User: The target is Sjogrens syndrome scleroderma autoantigen 1 from Candidatus Marsarchaeota, possibly one domain of it: MSSQISKKIARMLMEGAKLRQEACPACSSPLVQLKSGDLYCVNCEKKVVIVSNESDIIEKASLPSTLSNLENVASFLIEQSINRLKGSTPASMNIELQNVLLLLDIIKKVRELKKA

The starting design is a 69-residue minibinder: SAFVRRSNRRLQSLEGQELAALARLVDAVRRDDGSAAGEAEPRSLDTEISSLLRQIIATLDGLIEAPRN

Computed backbone of the complex, before any changes:
């Protein structure tokens, strides 16, 4: 761990962040928990959302839940787009149709990932 | 299970800022589901939505292709 990263971690701890036992899934650096409750990786300079469990069962449950939420959102947006297309002017129709095609592609890819 | 672990990590990143922004746009669309007093212009699903959708597709493509690379 570079001393520059350690200094940043120490400063964040002095400002009220808490050092967590979890490591960043990308770089294995220690995560800090901000006062907001967010987990943050100083090395990646990004907020990190972690499933704190190493079990494949937990990872599979989290992945299907996230994919199902995305599928539900995509299905809702398609329904709304179809309703607007019934009343659309020609100027807006092209973008709406492109978005519907993108949403259908998202659903296809989500279903492919669920099978894997 | 390395594929599932890699996919979960990328989906956790996708659930971060990008999905939060998309969820807010979906909430705006759901609130405008026909009970609004004034008709706002429907351009909120315009170019910015297309860009978010393409980013989501690229992320999903990366997850699908990861076991081959």
């Amino acid at each position: 761990m570079s001393s520059q990263i350690s200094k940043k971690i120490a400063r964040m701890l002095m400002e009220g962040a808490k050092l967590r036992q979890e490591a960043c899934p990308a770089c294995s650096s220690p995560l800090v928990q901000l006062k907001s409750g967010d987990l943050y990786c100083v090395n990646c300079e990004k907020k990190v959302v972690i499933v704190s469990n190493e079990s494949d069962i937990i990872e599979k449950a989290s992945l299907p839940s996230t994919l199902s939420n995305l599928e539900n959102v995509a299905s809702f947006l398609i329904e709304q787009s179809i309703n607007r297309l019934k009343g659309s002017t020609p100027a807006s129709m092209n973008i709406e149709l492109q978005n519907v095609l993108l949403l259908l592609d998202i659903i296809k890819k989500v279903r492919e990932l669920k099978k894997a | 299970s390395a594929f599932v672990r890699r996919s979960n990590r990328r989906l956790q990143s996708l659930e971060g800022q990008e999905l939060a922004a998309l969820a807010r746009l979906v909430d705006a669309v759901r609130r405008d589901d026909g009970s609004a007093a004034g008709e706002a212009e429907p351009r909120s699903l315009d170019t910015e939505i297309s860009s978010l959708l393409r980013q989501i597709i690229a992320t999903l493509d990366g997850l699908i292709e990861a076991p081959r690379n």

Where do they meet?

Expert: On a largely helical surface. The binder's first helix lies against target Leu63, Thr66, Leu67, Phe76 and Leu77, while its second follows the target from Ile95 to Leu113. All structures and binding effects here are computed predictions, not measurements.

User: Binder Val4, early in the first helix, has no steady target contact. Does Val4→Asn compromise binding relative to the start?

Expert: No, it is predicted to match it. Asn4 finds no partner either. The pose shifts and binder Val26 leaves target Phe76 and Leu77, apparently at little cost. The starting design stays.

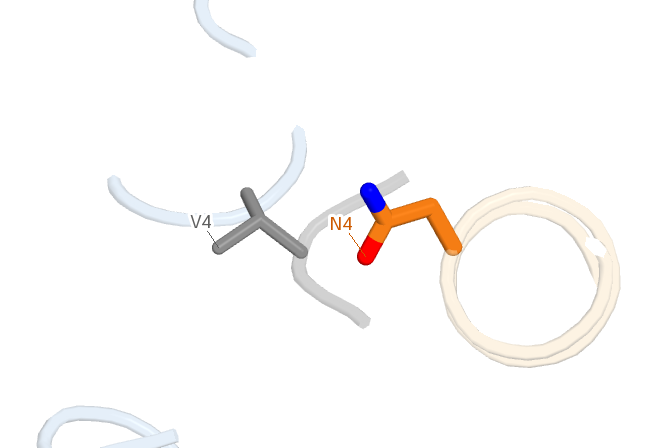
Val4→Asn, with the old side chain gray and the new one orange; target residues, blue in other close-ups, are too distant to appear. These views use one predicted model apiece and draw its polar contacts as dashes; the text goes by what most predictions agree on, which may be fewer bonds.

User: Gln12, on the same helix, also lacks a steady partner. Summarise the binding consequence of Gln12→Ser.

Expert: Predicted binding is unaltered, so the mutation is dropped. The binder shifts, but Ser12 is likewise unengaged, which probably explains the tolerance.

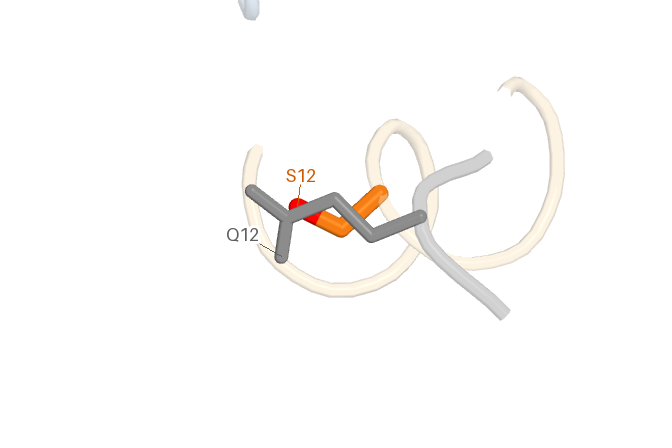
Gln12→Ser, with no target residue near enough to draw.

User: Ile64, in the second helix, rests against target Lys109, Glu112 and Leu113. How does Ile64→Trp look for binding?

Expert: Poor; predicted binding deteriorates, and isoleucine stays. The mutant cannot be placed reliably, so crowding by the large indole ring is only a guess.

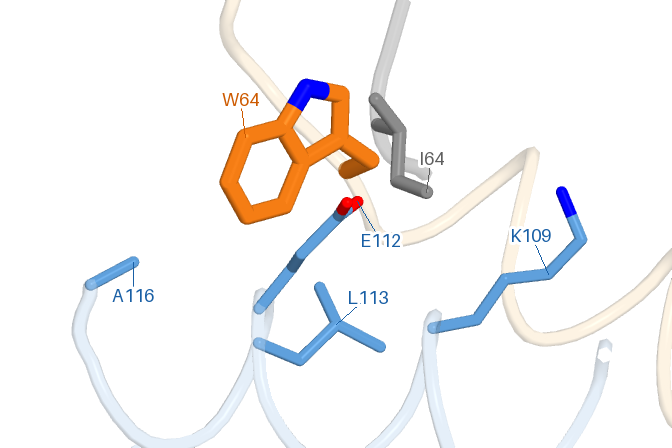
Ile64→Trp beside target Lys109, Glu112, Leu113 and Ala116.

User: Back at the unengaged Gln12, is the interaction likely to be reinforced by Gln12→Tyr?

Expert: No, it is expected to be left as is. The pose moves, yet even this larger side chain finds no lasting contact. Glutamine stays.

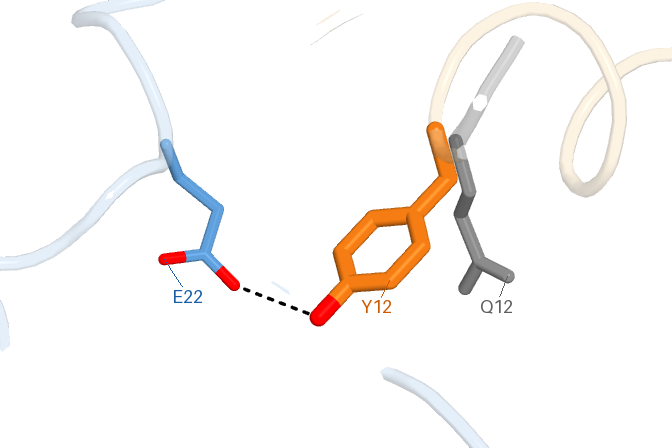
Gln12→Tyr near target Glu22.

User: Glu15, in the first helix, touches and hydrogen-bonds to target Thr66. Should the Glu15→Ile mutant bind worse than the start?

Expert: No, it is predicted to bind far better and becomes the best design so far. Ile15 settles against target Leu70. As the pose shifts, binder Gln12 meets target Leu63 and binder Leu19 meets target Thr66 and Asn69, while binder Leu11 loses its contacts. Covering a leucine with a nonpolar side chain probably outweighs the lost hydrogen bond.

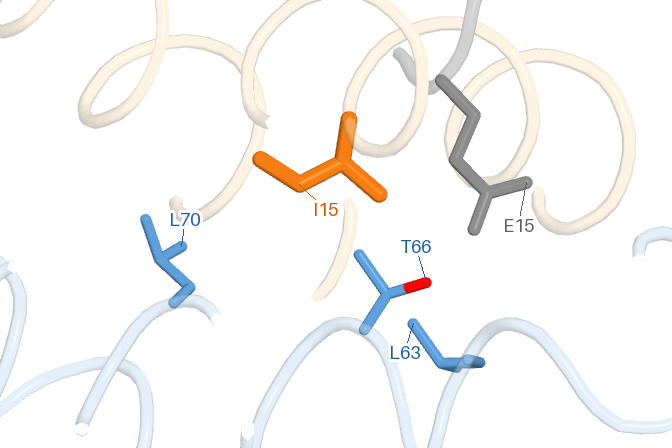
Glu15→Ile with target Leu63, Thr66 and Leu70.

User: Gln12 now touches target Leu63. Does Gln12→Ile favour binding or disfavour it?

Expert: Neither, the prediction suggests, so it is not kept. Ile12 touches the same leucine and adds no new partner.

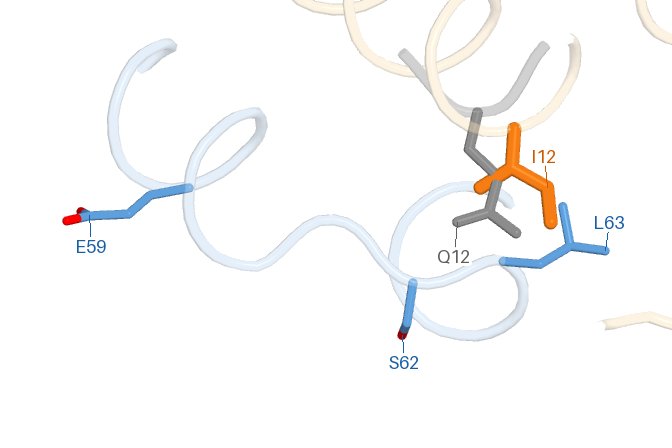
Gln12→Ile with target Glu59, Ser62 and Leu63.

User: Asp46, in the second helix, lies against target Ile95 and close to Glu96. Does Asp46→Gln compromise binding relative to the best design so far?

Expert: No, it is a predicted improvement and carries forward. Gln46 touches both residues and hydrogen-bonds to Glu96, so the neutral amide plausibly turns repulsion between negative charges into attraction. The first helix also resettles: its Val4 and Asn8 replace Gln12 against target Leu63, and Asn8 hydrogen-bonds to target Thr66.

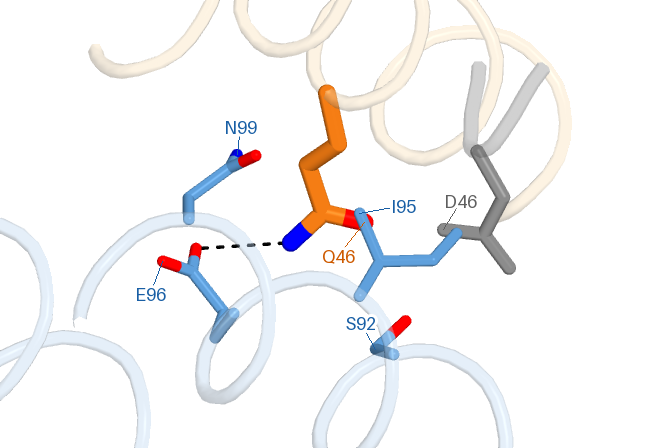
Asp46→Gln among target Ser92, Ile95, Glu96 and Asn99.

User: Ala23, in the first helix, makes no lasting target contact. Summarise the consequence of Ala23→Tyr.

Expert: Modelled binding is unaltered, and alanine stays. The ring finds no steady partner, so its extra surface seems to go unused.

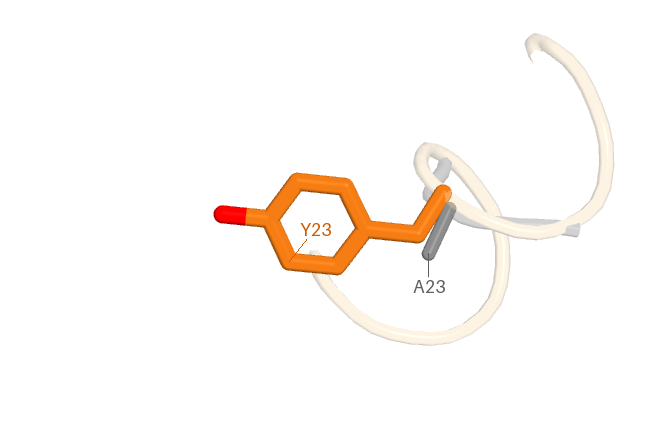
Ala23→Tyr, with no target residue within drawing range.

User: First-helix Asp27 forms a salt bridge with target Lys7, and second-helix Arg54 leans on target Leu102. How do Asp27→Glu and Arg54→Glu look together?

Expert: Unremarkable, with predicted binding unchanged; neither is kept. Glu27 loses the bridge, while Glu54 still touches Leu102 despite the reversed charge. Neither the bridge nor that charge seems essential, though opposing effects could cancel.

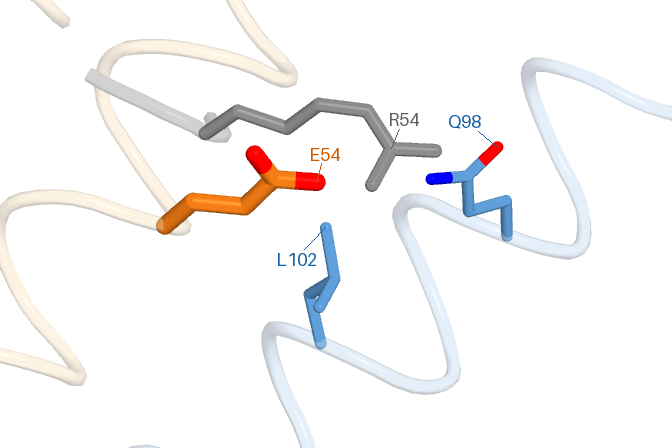
Arg54→Glu with target Gln98 and Leu102.

User: Leu11, in the first helix, currently touches target Thr66. Is Leu11→Tyr likely to reinforce the interaction?

Expert: No, it is predicted to undermine it, so leucine stays. Tyr11 has no steady contact, and the shifted binder loses Asn8's hold on target Leu63 and Thr66. The ring may fit poorly here, and new contacts from binder Gln12 and Leu19 apparently cannot compensate.

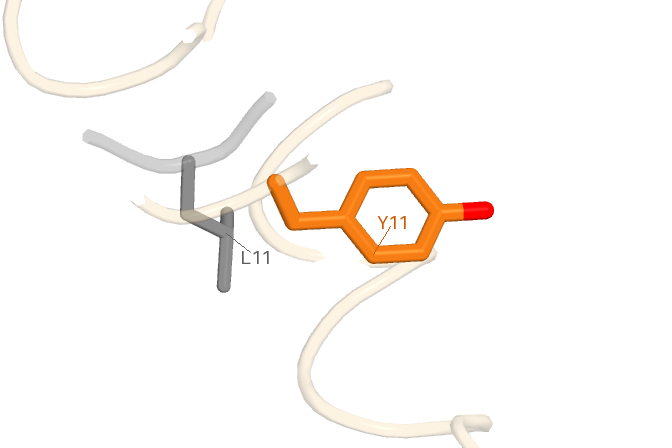
Leu11→Tyr, with no target residue close enough to show.

User: Ile64 still sits against target Lys109, Glu112 and Leu113. Should Ile64→Arg bind worse than the best design so far?

Expert: Yes, it is expected to bind worse and is set aside. Arg64 only grazes Glu112 and Leu113, and binder Asn8 loses its contacts as the pose moves. Taken with the tryptophan mutant, this suggests that a compact nonpolar side chain suits the spot.

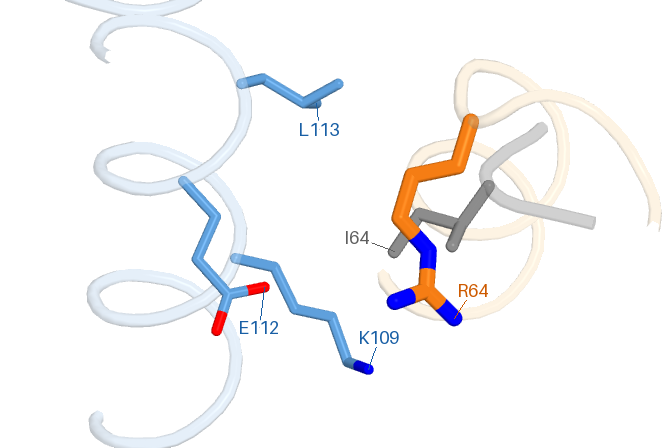
Ile64→Arg beside target Lys109, Glu112 and Leu113.

User: Leu60, in the second helix, nestles among target Leu70, Ile106, Lys109 and Val110. Does Leu60→Phe favour binding or disfavour it?

Expert: It strongly disfavours predicted binding, so leucine stays. No trustworthy arrangement emerges to show why, but a rigid aromatic ring may be too bulky for this hollow.

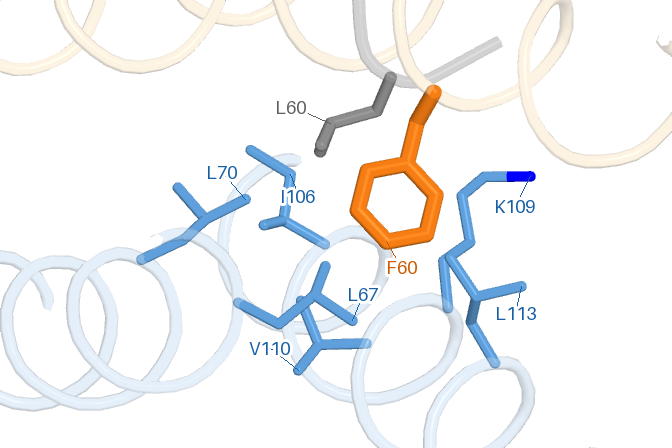
Leu60→Phe among target Leu67, Leu70, Ile106, Lys109, Val110 and Leu113.

User: Asp27 retains its salt bridge to target Lys7. Does Asp27→Ser compromise binding?

Expert: No, computed binding matches the best design so far, which stands. Ser27 has no stable contact, again suggesting that the bridge adds little, as is common for charge pairs exposed to water.

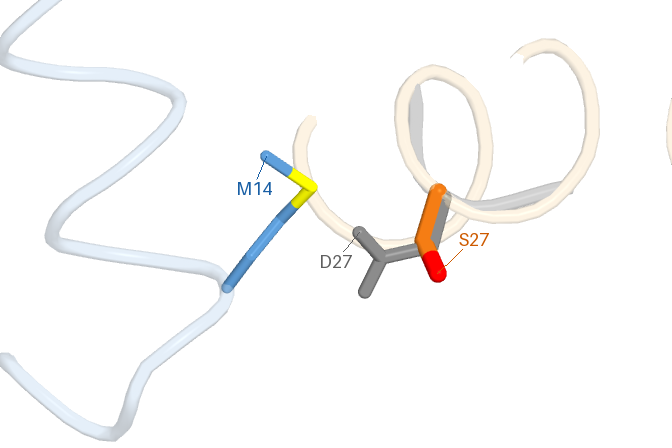
Asp27→Ser near target Met14.

User: In the current pose, Gln12 hydrogen-bonds to target Thr66. Summarise the consequence of Gln12→Ser in this setting.

Expert: Predicted binding is reduced, and glutamine stays. The Thr66 bond gives way to a backbone hydrogen bond with target Gln21. Serine is probably too short to reach Thr66, which would not matter in the starting design, where Gln12 has no partner.

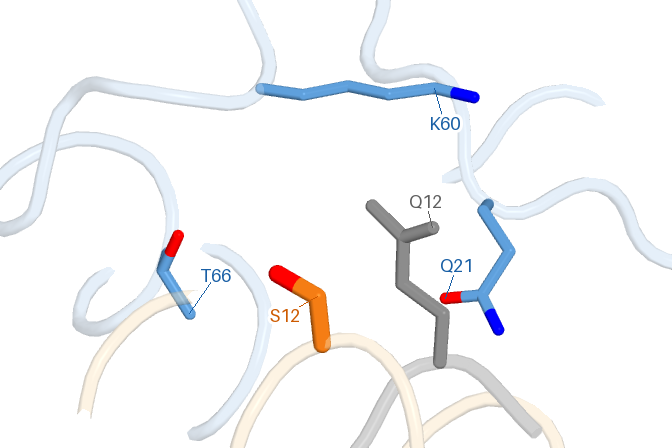
Gln12→Ser with target Gln21, Lys60 and Thr66.

User: Arg30, late in the first helix, now just brushes target Ser3. How does Arg30→Lys look?

Expert: Unremarkable: modelled binding is unchanged, and arginine stays. Lys30 keeps the charge without a steady contact, and there is probably little to lose here.

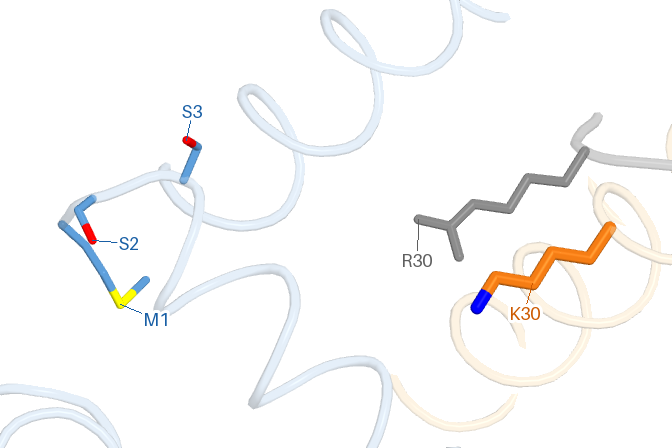
Arg30→Lys near target Met1, Ser2 and Ser3.

User: Arg43, in the second helix, skims target Ala91, Ser92 and Ile95. Is Arg43→Ile likely to reinforce the interaction?

Expert: Yes, reinforcement is predicted, and the mutation carries forward. Ile43 only lightly touches Ala91 and Ile95, but binder Glu39 now meets target Thr89, and binder Gln46 touches and hydrogen-bonds to target Ser92. The shorter, uncharged side chain may let its neighbours approach more closely.

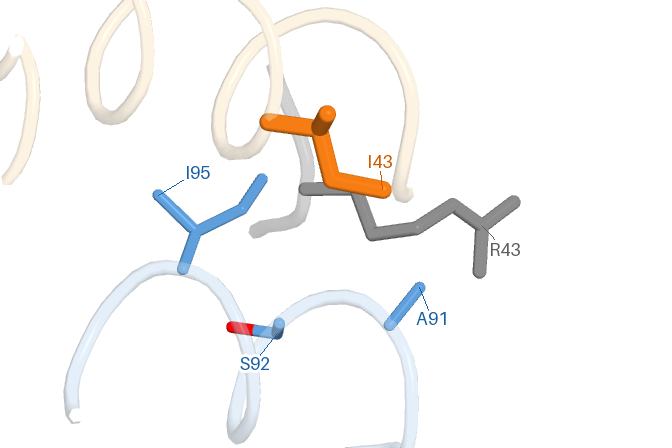
Arg43→Ile with target Ala91, Ser92 and Ile95.

User: First-helix Glu18 rests on target Leu77, while second-helix Pro67 has no steady partner. Do Glu18→Thr and Pro67→Gln together favour binding or disfavour it?

Expert: They favour it in the prediction, and both are kept. Thr18 only grazes Leu77, Gln67 lies against target Leu113, and binder Val26 reaches target Leu13. Replacing proline may steady the helix end, but neither mutation appears alone, so the credit cannot be assigned.

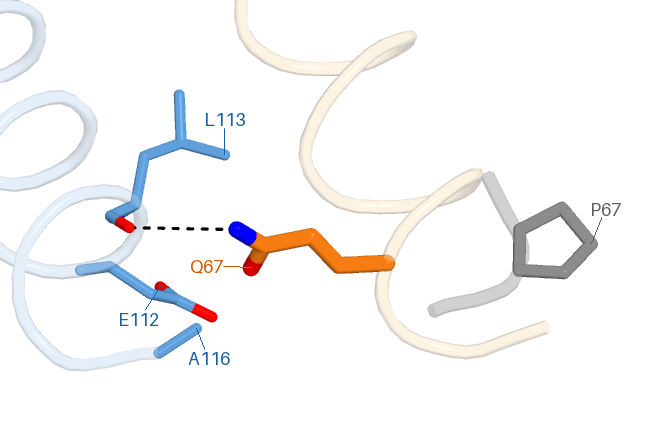
Pro67→Gln beside target Glu112, Leu113 and Ala116.

User: Arg30 now touches target Met14, and second-helix Ile57 contacts target Leu102, Ile106 and Lys109. Should a mutant with Arg30→His and Ile57→Val bind worse than the best design so far?

Expert: No, it is expected to bind about the same, and neither is adopted. His30 keeps Met14, while the smaller Val57 loses Leu102 but holds Ile106 and Lys109, which may be enough.

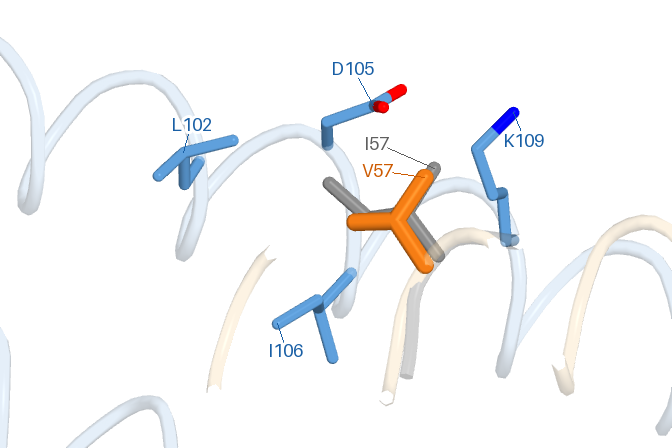
Ile57→Val among target Leu102, Asp105, Ile106 and Lys109.

User: Which design comes out best overall?

Expert: The one carrying Glu15→Ile, Glu18→Thr, Arg43→Ile, Asp46→Gln and Pro67→Gln. It is predicted to bind far better than the start, with a confidently modelled interface. Its sequence is: SAFVRRSNRRLQSLIGQTLAALARLVDAVRRDDGSAAGEAEPISLQTEISSLLRQIIATLDGLIEAQRN

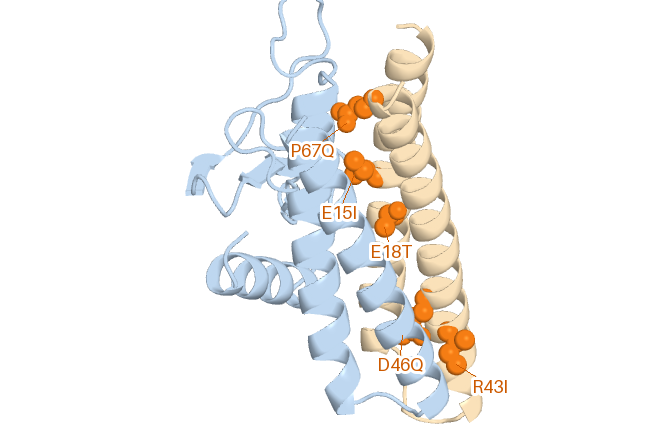
The whole final complex, with the target pale blue, the binder pale orange and side chains that differ from the start as orange spheres.

User: What does this target want from a binder?

Expert: The predictions favour an aliphatic core. Binder Leu53, Ile56, Ile57, Leu60, Leu63 and Ile64 cover a strip that includes target Leu70, Leu102, Ile106 and Leu113, and binder Ile15 joins them on Leu70 from the first helix.

Around that core, they favour polar side chains that reach a partner: binder Asn8 and Gln12 at target Ala61 and Thr66, Gln46 at target Ser92 and Glu96, and Ser50 at target Asn99. Binder Asp61 and Arg68 form salt bridges with target Lys109 and Glu112, respectively. Isoleucine is preferred to arginine at binder position 43, and Thr18 with Gln67 is favoured as a pair, while positions 23, 27 and 30 tolerate the substitutions tried.

On the binder, the predictions argue against aromatic rings at 11, 60 and 64, arginine at 64, acidic residues at 15 and 46, and shortening Gln12 once it reaches target Thr66.